The target is phosphinothricin N-acetyltransferase: MSPERRPVEIRPATAADMAAVCDIVNHYIETSTVNFRTEPQTPQEWIDDLERLQDRYPWLVAEVEGVVAGIAYAGPWKARNAYDWTVESTVYVSHRHQRLGLGSTLYTHLLKSMEAQGFKSVVAVIGLPNDPSVRLHEALGYTARGTLRAAGYKHGGWHDVGFWQRDFELPAPPRPVRPVTQI

The starting design is a 69-residue minibinder: MSEELEDKLIDQYWYIKDQGPNPGDAEKFLKFVNANEDLDDEEFKEALTEFLDENFEENMAEILLIMLE

Structure prediction before any mutation:
Amino acid sequence: MSPERRPVEIRPATAADMAAVCDIVNHYIETSTVNFRTEPQTPQEWIDDLERLQDRYPWLVAEVEGVVAGIAYAGPWKARNAYDWTVESTVYVSHRHQRLGLGSTLYTHLLKSMEAQGFKSVVAVIGLPNDPSVRLHEALGYTARGTLRAAGYKHGGWHDVGFWQRDFELPAPPRPVRPVTQI
Amino acid sequence: MSEELEDKLIDQYWYIKDQGPNPGDAEKFLKFVNANEDLDDEEFKEALTEFLDENFEENMAEILLIMLE
């Protein structure tokens, strides 16, 4: 084995990436219950979200041989200021890439950024069942925090949603969170 | 070993090199892989599972095992 080249590039997302990201996520919206949206999104919806959030929260894509193959991103948990140290994380990997390591690599980079920024807590919201996502989150140090039964209706059935959380060590009182652009 | 397995091992190598807590762990991993490359994929995966469990912390080993799937 001669690992002379890095097979996967993790980098900040750009607006040019959002069409590919939209296609990745729309596959799951249309074919599964792991995402509770019932209608596909547009690339412009993704661009608008990226532009609103990217200065404060990490938005990362994985490239494999010049092709965007996955995204991991963070956003605010809730609007009230007491929640400023809690962030929501999300990851998607293209169904065309049968390498589960992309999700691990993306999320590891995301978690390191959020820890360096001074967040206290990361929450993932997982549409259930989704054993691969649960296993990945738990391997990355997330712990189950509860399940809402029959929280969404899609594809002719009721589906649960679960919550997973990873904590970072932070002093009290915490410092203000640093924008991702300052780490 | 197959090309598909080798691609996964390259992913693991770079993950260890970039994210591993100990200098030299990526080289230890590479030595293990090269020493066992004559095994078939299933024999290799069994030996690799043992190696990862013995040489990495539980969470790190689990992440690396996920990459193998």

The site spans the target's N-terminal loop (M1 to P7), a loop and helix running from R99 to K112, and a helical patch around R135 and A139. All structures and binding outcomes here are computed, and none is measured. Each step mutates the parent sequence, the best design so far.

## Step 1: Positions 13, 18 and 29

Binder Y13 rests on target M1 and P3, D18 forms a salt bridge with target R6, and F29 grazes target M1. What does Y13->R + D18->F + F29->Q do?

Prediction: The variant underperforms in silico and has no reliable placement. Losing aromatic packing and a charge pair may loosen its hold on the target's N-terminus.

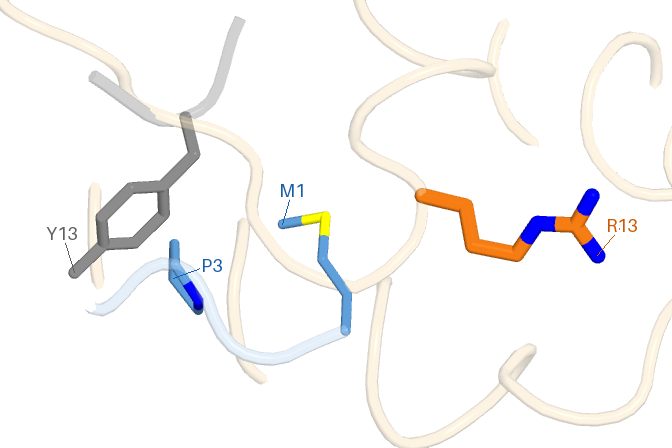
Y13->R, overlaid on the parent's pose near target M1 and P3, with the old side chain gray, the new orange and target residues blue. Each close-up shows one of several predicted models, with close polar atoms joined by dashes; the text follows the consensus of the predictions, so the two can differ.

## Step 2: Position 66

Binder I66 leans on target R135. How does I66->A fare?

Prediction: It is predicted to bind worse, and its pose is uncertain. Alanine is probably too short to cover the arginine's hydrocarbon stem.

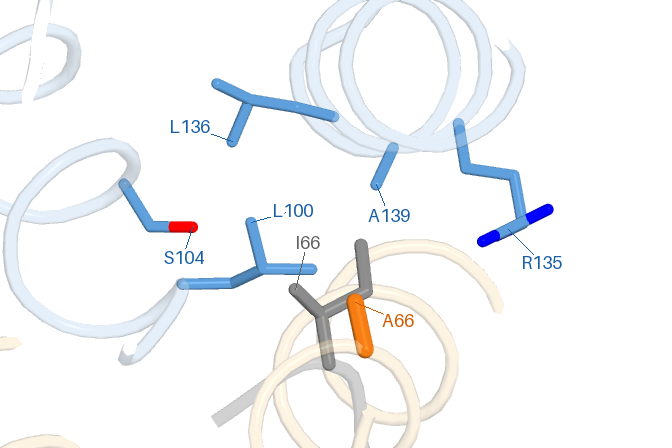
I66->A near target R135, L136 and A139.

## Step 3: Positions 8, 30 and 69

Binder K8 has no stable partner, L30 meets target M1 and P3, and E69 pairs with target R135. What follows from K8->I + L30->F + E69->K?

Prediction: Binding is less likely, by the model, and no dependable complex emerges. Lysine could repel target R135, though any of the mutations may contribute.

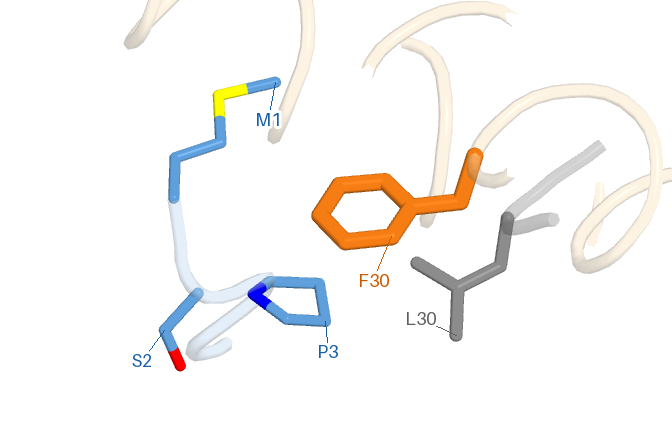
L30->F beside target M1, S2 and P3.

## Step 4: Position 19

Binder Q19 touches target T108 and hydrogen-bonds to target K112. What happens with Q19->F?

Prediction: This design is predicted to bind far better and becomes the parent sequence. The ring lies against target T108, H109 and K112, and burying that surface is probably worth more than an exposed hydrogen bond.

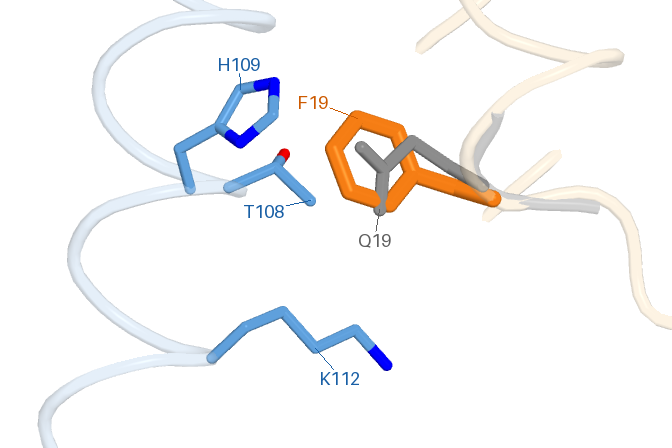
Q19->F with target T108, H109 and K112.

## Step 5: Positions 8, 59 and 67

Binder K8 lacks a steady contact, N59 brushes target A139, and M67 covers target G101. Where does K8->I + N59->R + M67->T lead?

Prediction: The combination underperforms the new parent in silico. I8 skims target R99, R59 nears the similarly charged target R166, and T67 still meets target G101. Binder I66 shifts from target R135 to L136. This step alone cannot separate the causes.

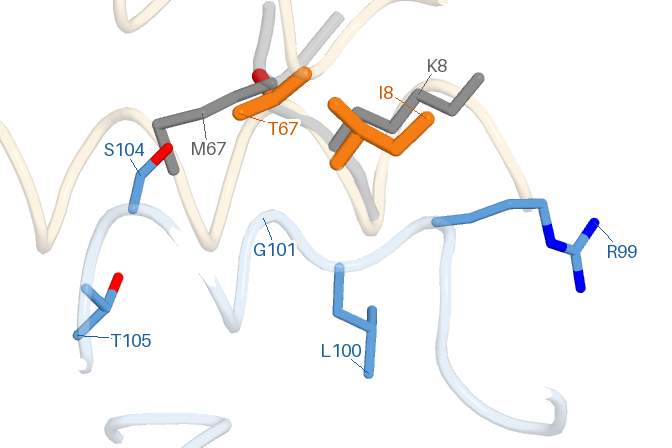
M67->T and K8->I near target R99, L100 and G101.

## Step 6: Positions 59, 67 and 69

Binder N59 and M67 sit by target A139 and G101 respectively, while E69 bridges to target R135. What about N59->R + M67->T + E69->L?

Prediction: Worse binding is predicted. L69 touches target R135 without pairing charges, R59 grazes target E138 through G141, and binder I66 trades target R135 for L136 and A139. The lost salt bridge or the shorter T67 may be responsible.

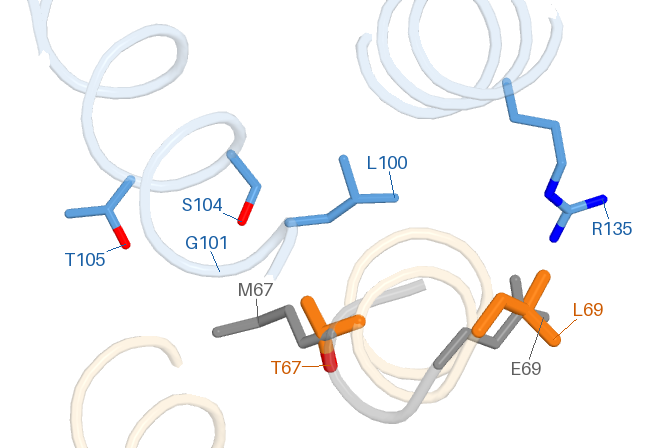
M67->T and E69->L near target G101, S104 and R135.

## Step 7: Position 37

E37, in a binder loop, just reaches target M1. Does E37->D matter?

Prediction: It performs about the same in silico, so the parent stays. Aspartate loses a contact that was probably contributing little.

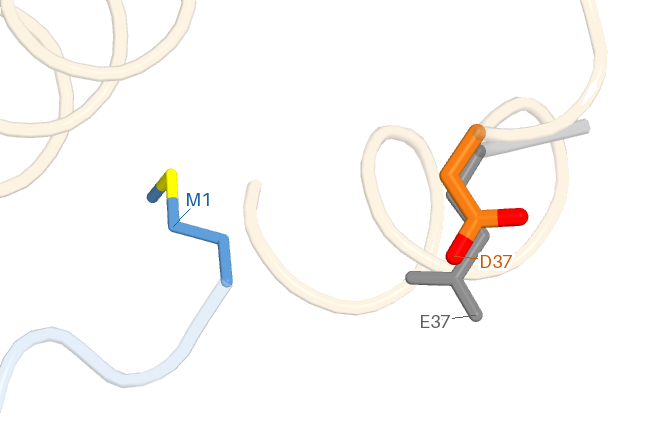
E37->D near target M1.

## Step 8: Position 67

M67, on the binder's fourth helix, lies over target G101. What does M67->T do alone?

Prediction: The variant is less likely to bind, by the model. Threonine keeps that contact, so the contacts leave the loss unexplained. Perhaps long, flexible methionine better fills the space beside a glycine.

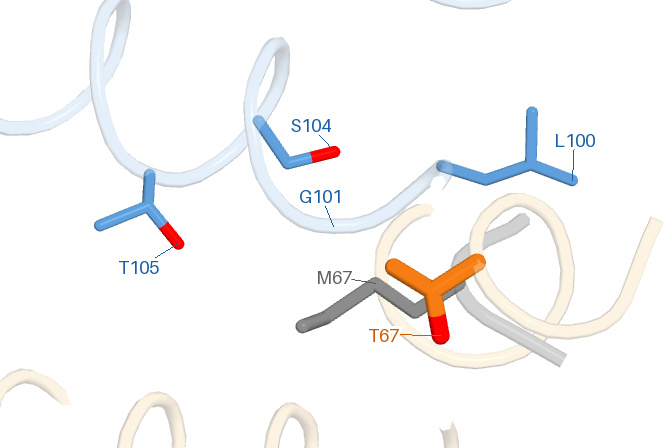
M67->T with target L100, G101, S104 and T105.

## Step 9: Position 66

Binder I66 nestles against target R135. How does its isomer compare, in I66->L?

Prediction: Predicted binding is essentially unchanged, and the parent is kept. Leucine preserves the packing that alanine presumably could not. Binder E62 loses its salt bridge to target R135 without an evident net cost.

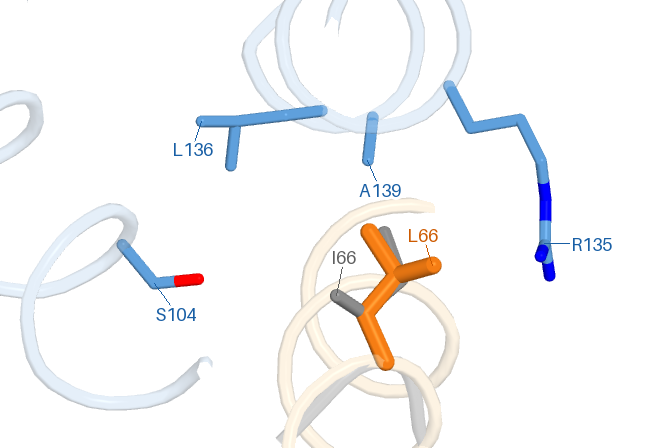
I66->L among target S104, R135, L136 and A139.

## Step 10: Positions 15, 62 and 63

Binder Y15 lies along target S104, T105 and T108, hydrogen-bonding to the last. E62 pairs with target R135 and touches A139, while I63 covers target A139 and L140. What comes of Y15->M + E62->K + I63->F?

Prediction: It is predicted to bind far worse, with no trustworthy pose. Methionine lacks tyrosine's ring and hydroxyl, lysine brings positive charge toward an arginine, and phenylalanine may crowd its patch. Their shares are unknown.

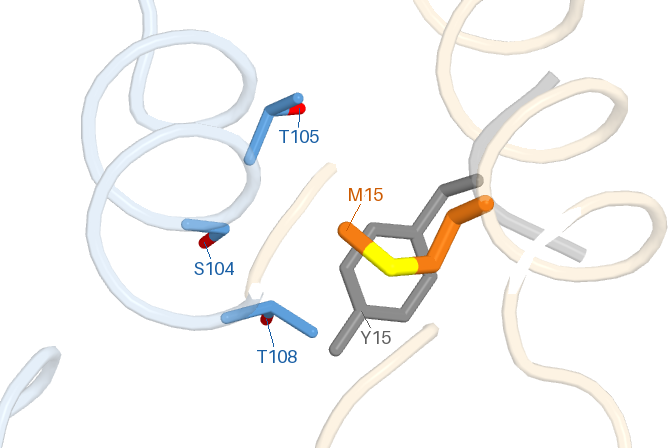
Y15->M beside target S104, T105 and T108.

## Step 11: Position 8

K8, on the binder's first helix, makes no lasting target contact. What is the effect of K8->I alone?

Prediction: The mutant underperforms in silico. Isoleucine only grazes target R99, which does not explain the drop. A polar, helix-friendly residue may simply suit this position better.

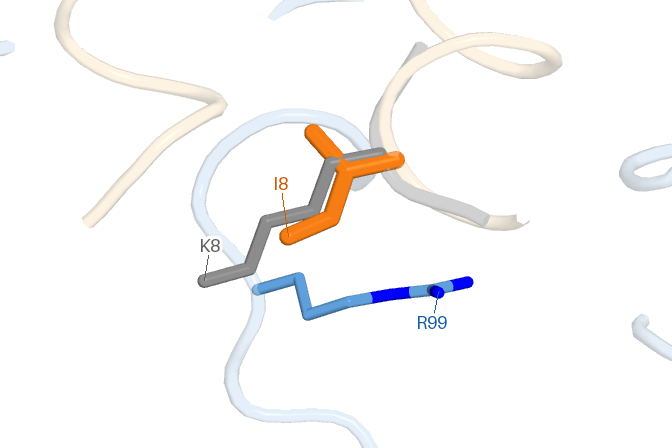
K8->I near target R99.

## Step 12: Position 32

F32, on the binder's second helix, has no regular target partner. What does F32->W change?

Prediction: Binding is about as likely as before, by the model, and the parent stands. Tryptophan also stays off the target, which probably explains the tie, although binder I66 gains contact with target L136.

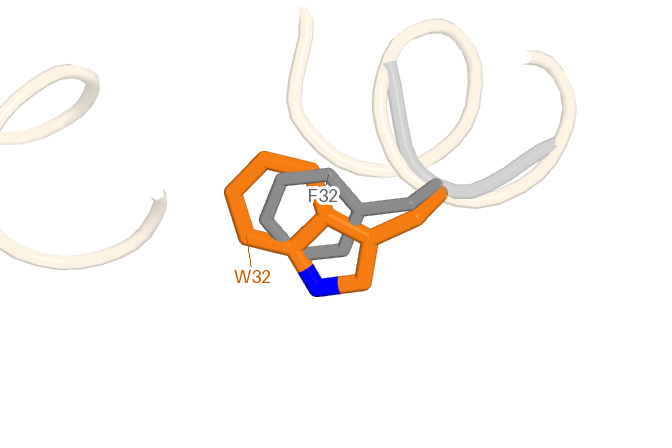
F32->W, with no target residue close enough to draw.

## Step 13: Positions 11, 59 and 62

Binder D11 and E62 form salt bridges with target R99 and R135 respectively. E62 also rests on target A139, which binder N59 brushes. How does D11->G + N59->R + E62->D turn out?

Prediction: It far outperforms the parent in silico and replaces it. Both bridges go, but binder E4 and D7 now press against target R99, with D7 forming a new salt bridge. G11 lightly touches target L100, D62 stays on target A139, and R59 sits near target R166 despite their like charges. Glycine may let the first helix settle closer, but no variant isolates it.

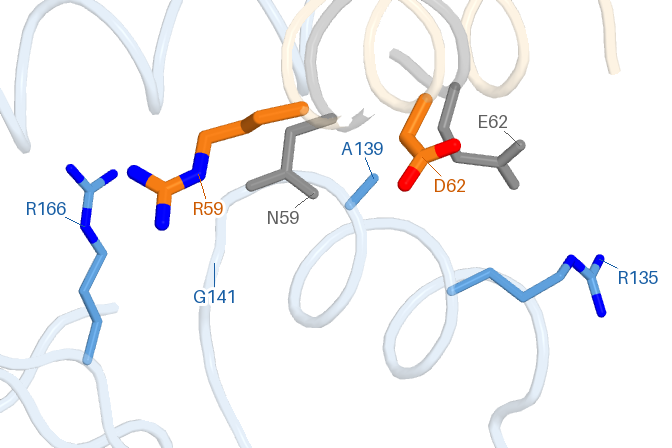
E62->D and N59->R with target R135, A139, G141 and R166.

## Step 14: Positions 11, 29 and 62

Binder G11 and F29 skim target L100 and M1 respectively, and D62 contacts target A139. What should we expect from G11->A + F29->L + D62->E?

Prediction: This variant is far less likely to bind, by the model. A11 and E62 keep those contacts, while binder L29 and Y13 leave target M1. Target R99 loses its packing with binder D7 and a backbone hydrogen bond to binder K8. Alanine's methyl may wedge the helix away, though the other mutations could also matter.

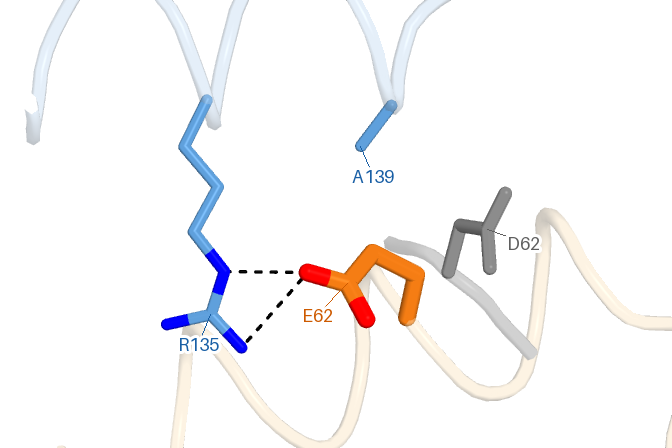
D62->E near target R135 and A139.

## Step 15: Position 4

Binder E4 lies against target R99. Does E4->D shift the balance?

Prediction: The two are predicted to bind about equally, so E4 remains. Aspartate keeps the contact and adds a salt bridge, perhaps redundant because binder D7 already pairs with that arginine.

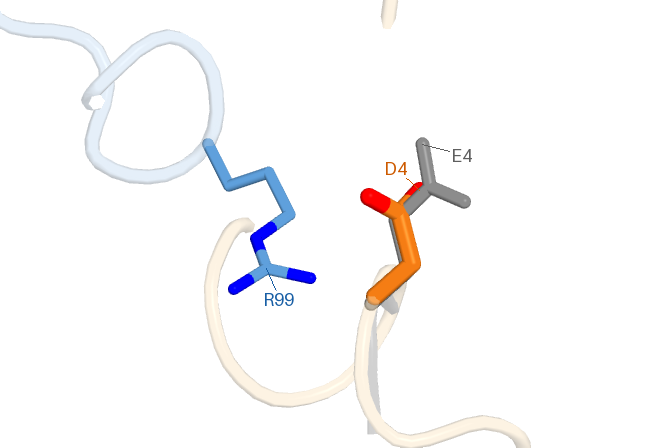
E4->D beside target R99.

## Step 16: Positions 19, 63 and 69

Binder F19 covers target T108, H109 and K112, I63 meets target A139 and L140, and E69 touches and pairs with target R135. What results from F19->L + I63->S + E69->L?

Prediction: Far worse binding is predicted, and the binder cannot be placed with confidence. Removing a ring, a hydrophobic contact and a charge pair together plausibly undermines its grip on both target helices.

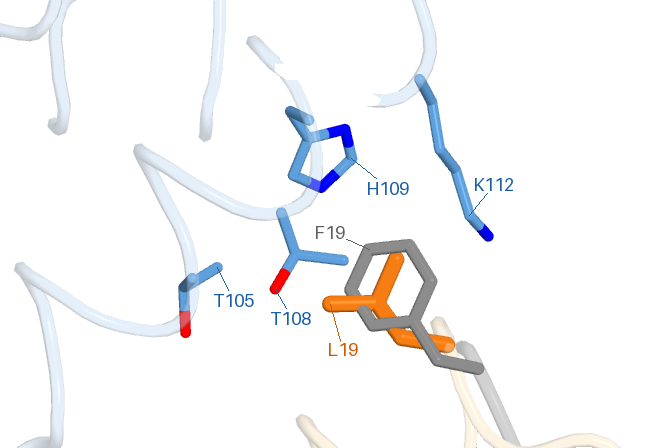
F19->L near target T105, T108, H109 and K112.

## What this target wants

The best design carries Q19->F + D11->G + N59->R + E62->D and is predicted to bind far better than the start: MSEELEDKLIGQYWYIKDFGPNPGDAEKFLKFVNANEDLDDEEFKEALTEFLDENFEERMADILLIMLE

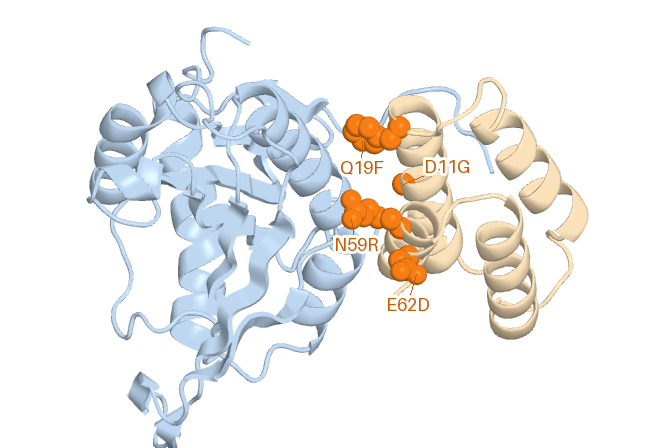
The final complex, with the target pale blue, the binder pale orange and side chains that differ from the start as orange spheres.

The predictions favor an aromatic face on the binder's first helix. F19 has the clearest support and joins Y15 on the target helix around T108. Binder I10, Y13, W14, L30 and V33 cover the target's N-terminus, while sizeable hydrophobic residues at binder positions 63, 66 and 67 line the patches around target A139 and G101.

The favored design also sets binder acids D7, D18 and E69 against target R99, R6 and R135 respectively, with glycine at 11 beside the R99 loop. G11, R59 and D62 are supported only as a set.

The predictions disfavor alanine at binder position 66, threonine at 67 and isoleucine at 8. With less certainty about individual causes, they also argue against stripping interface rings or facing the target's R135 with lysine.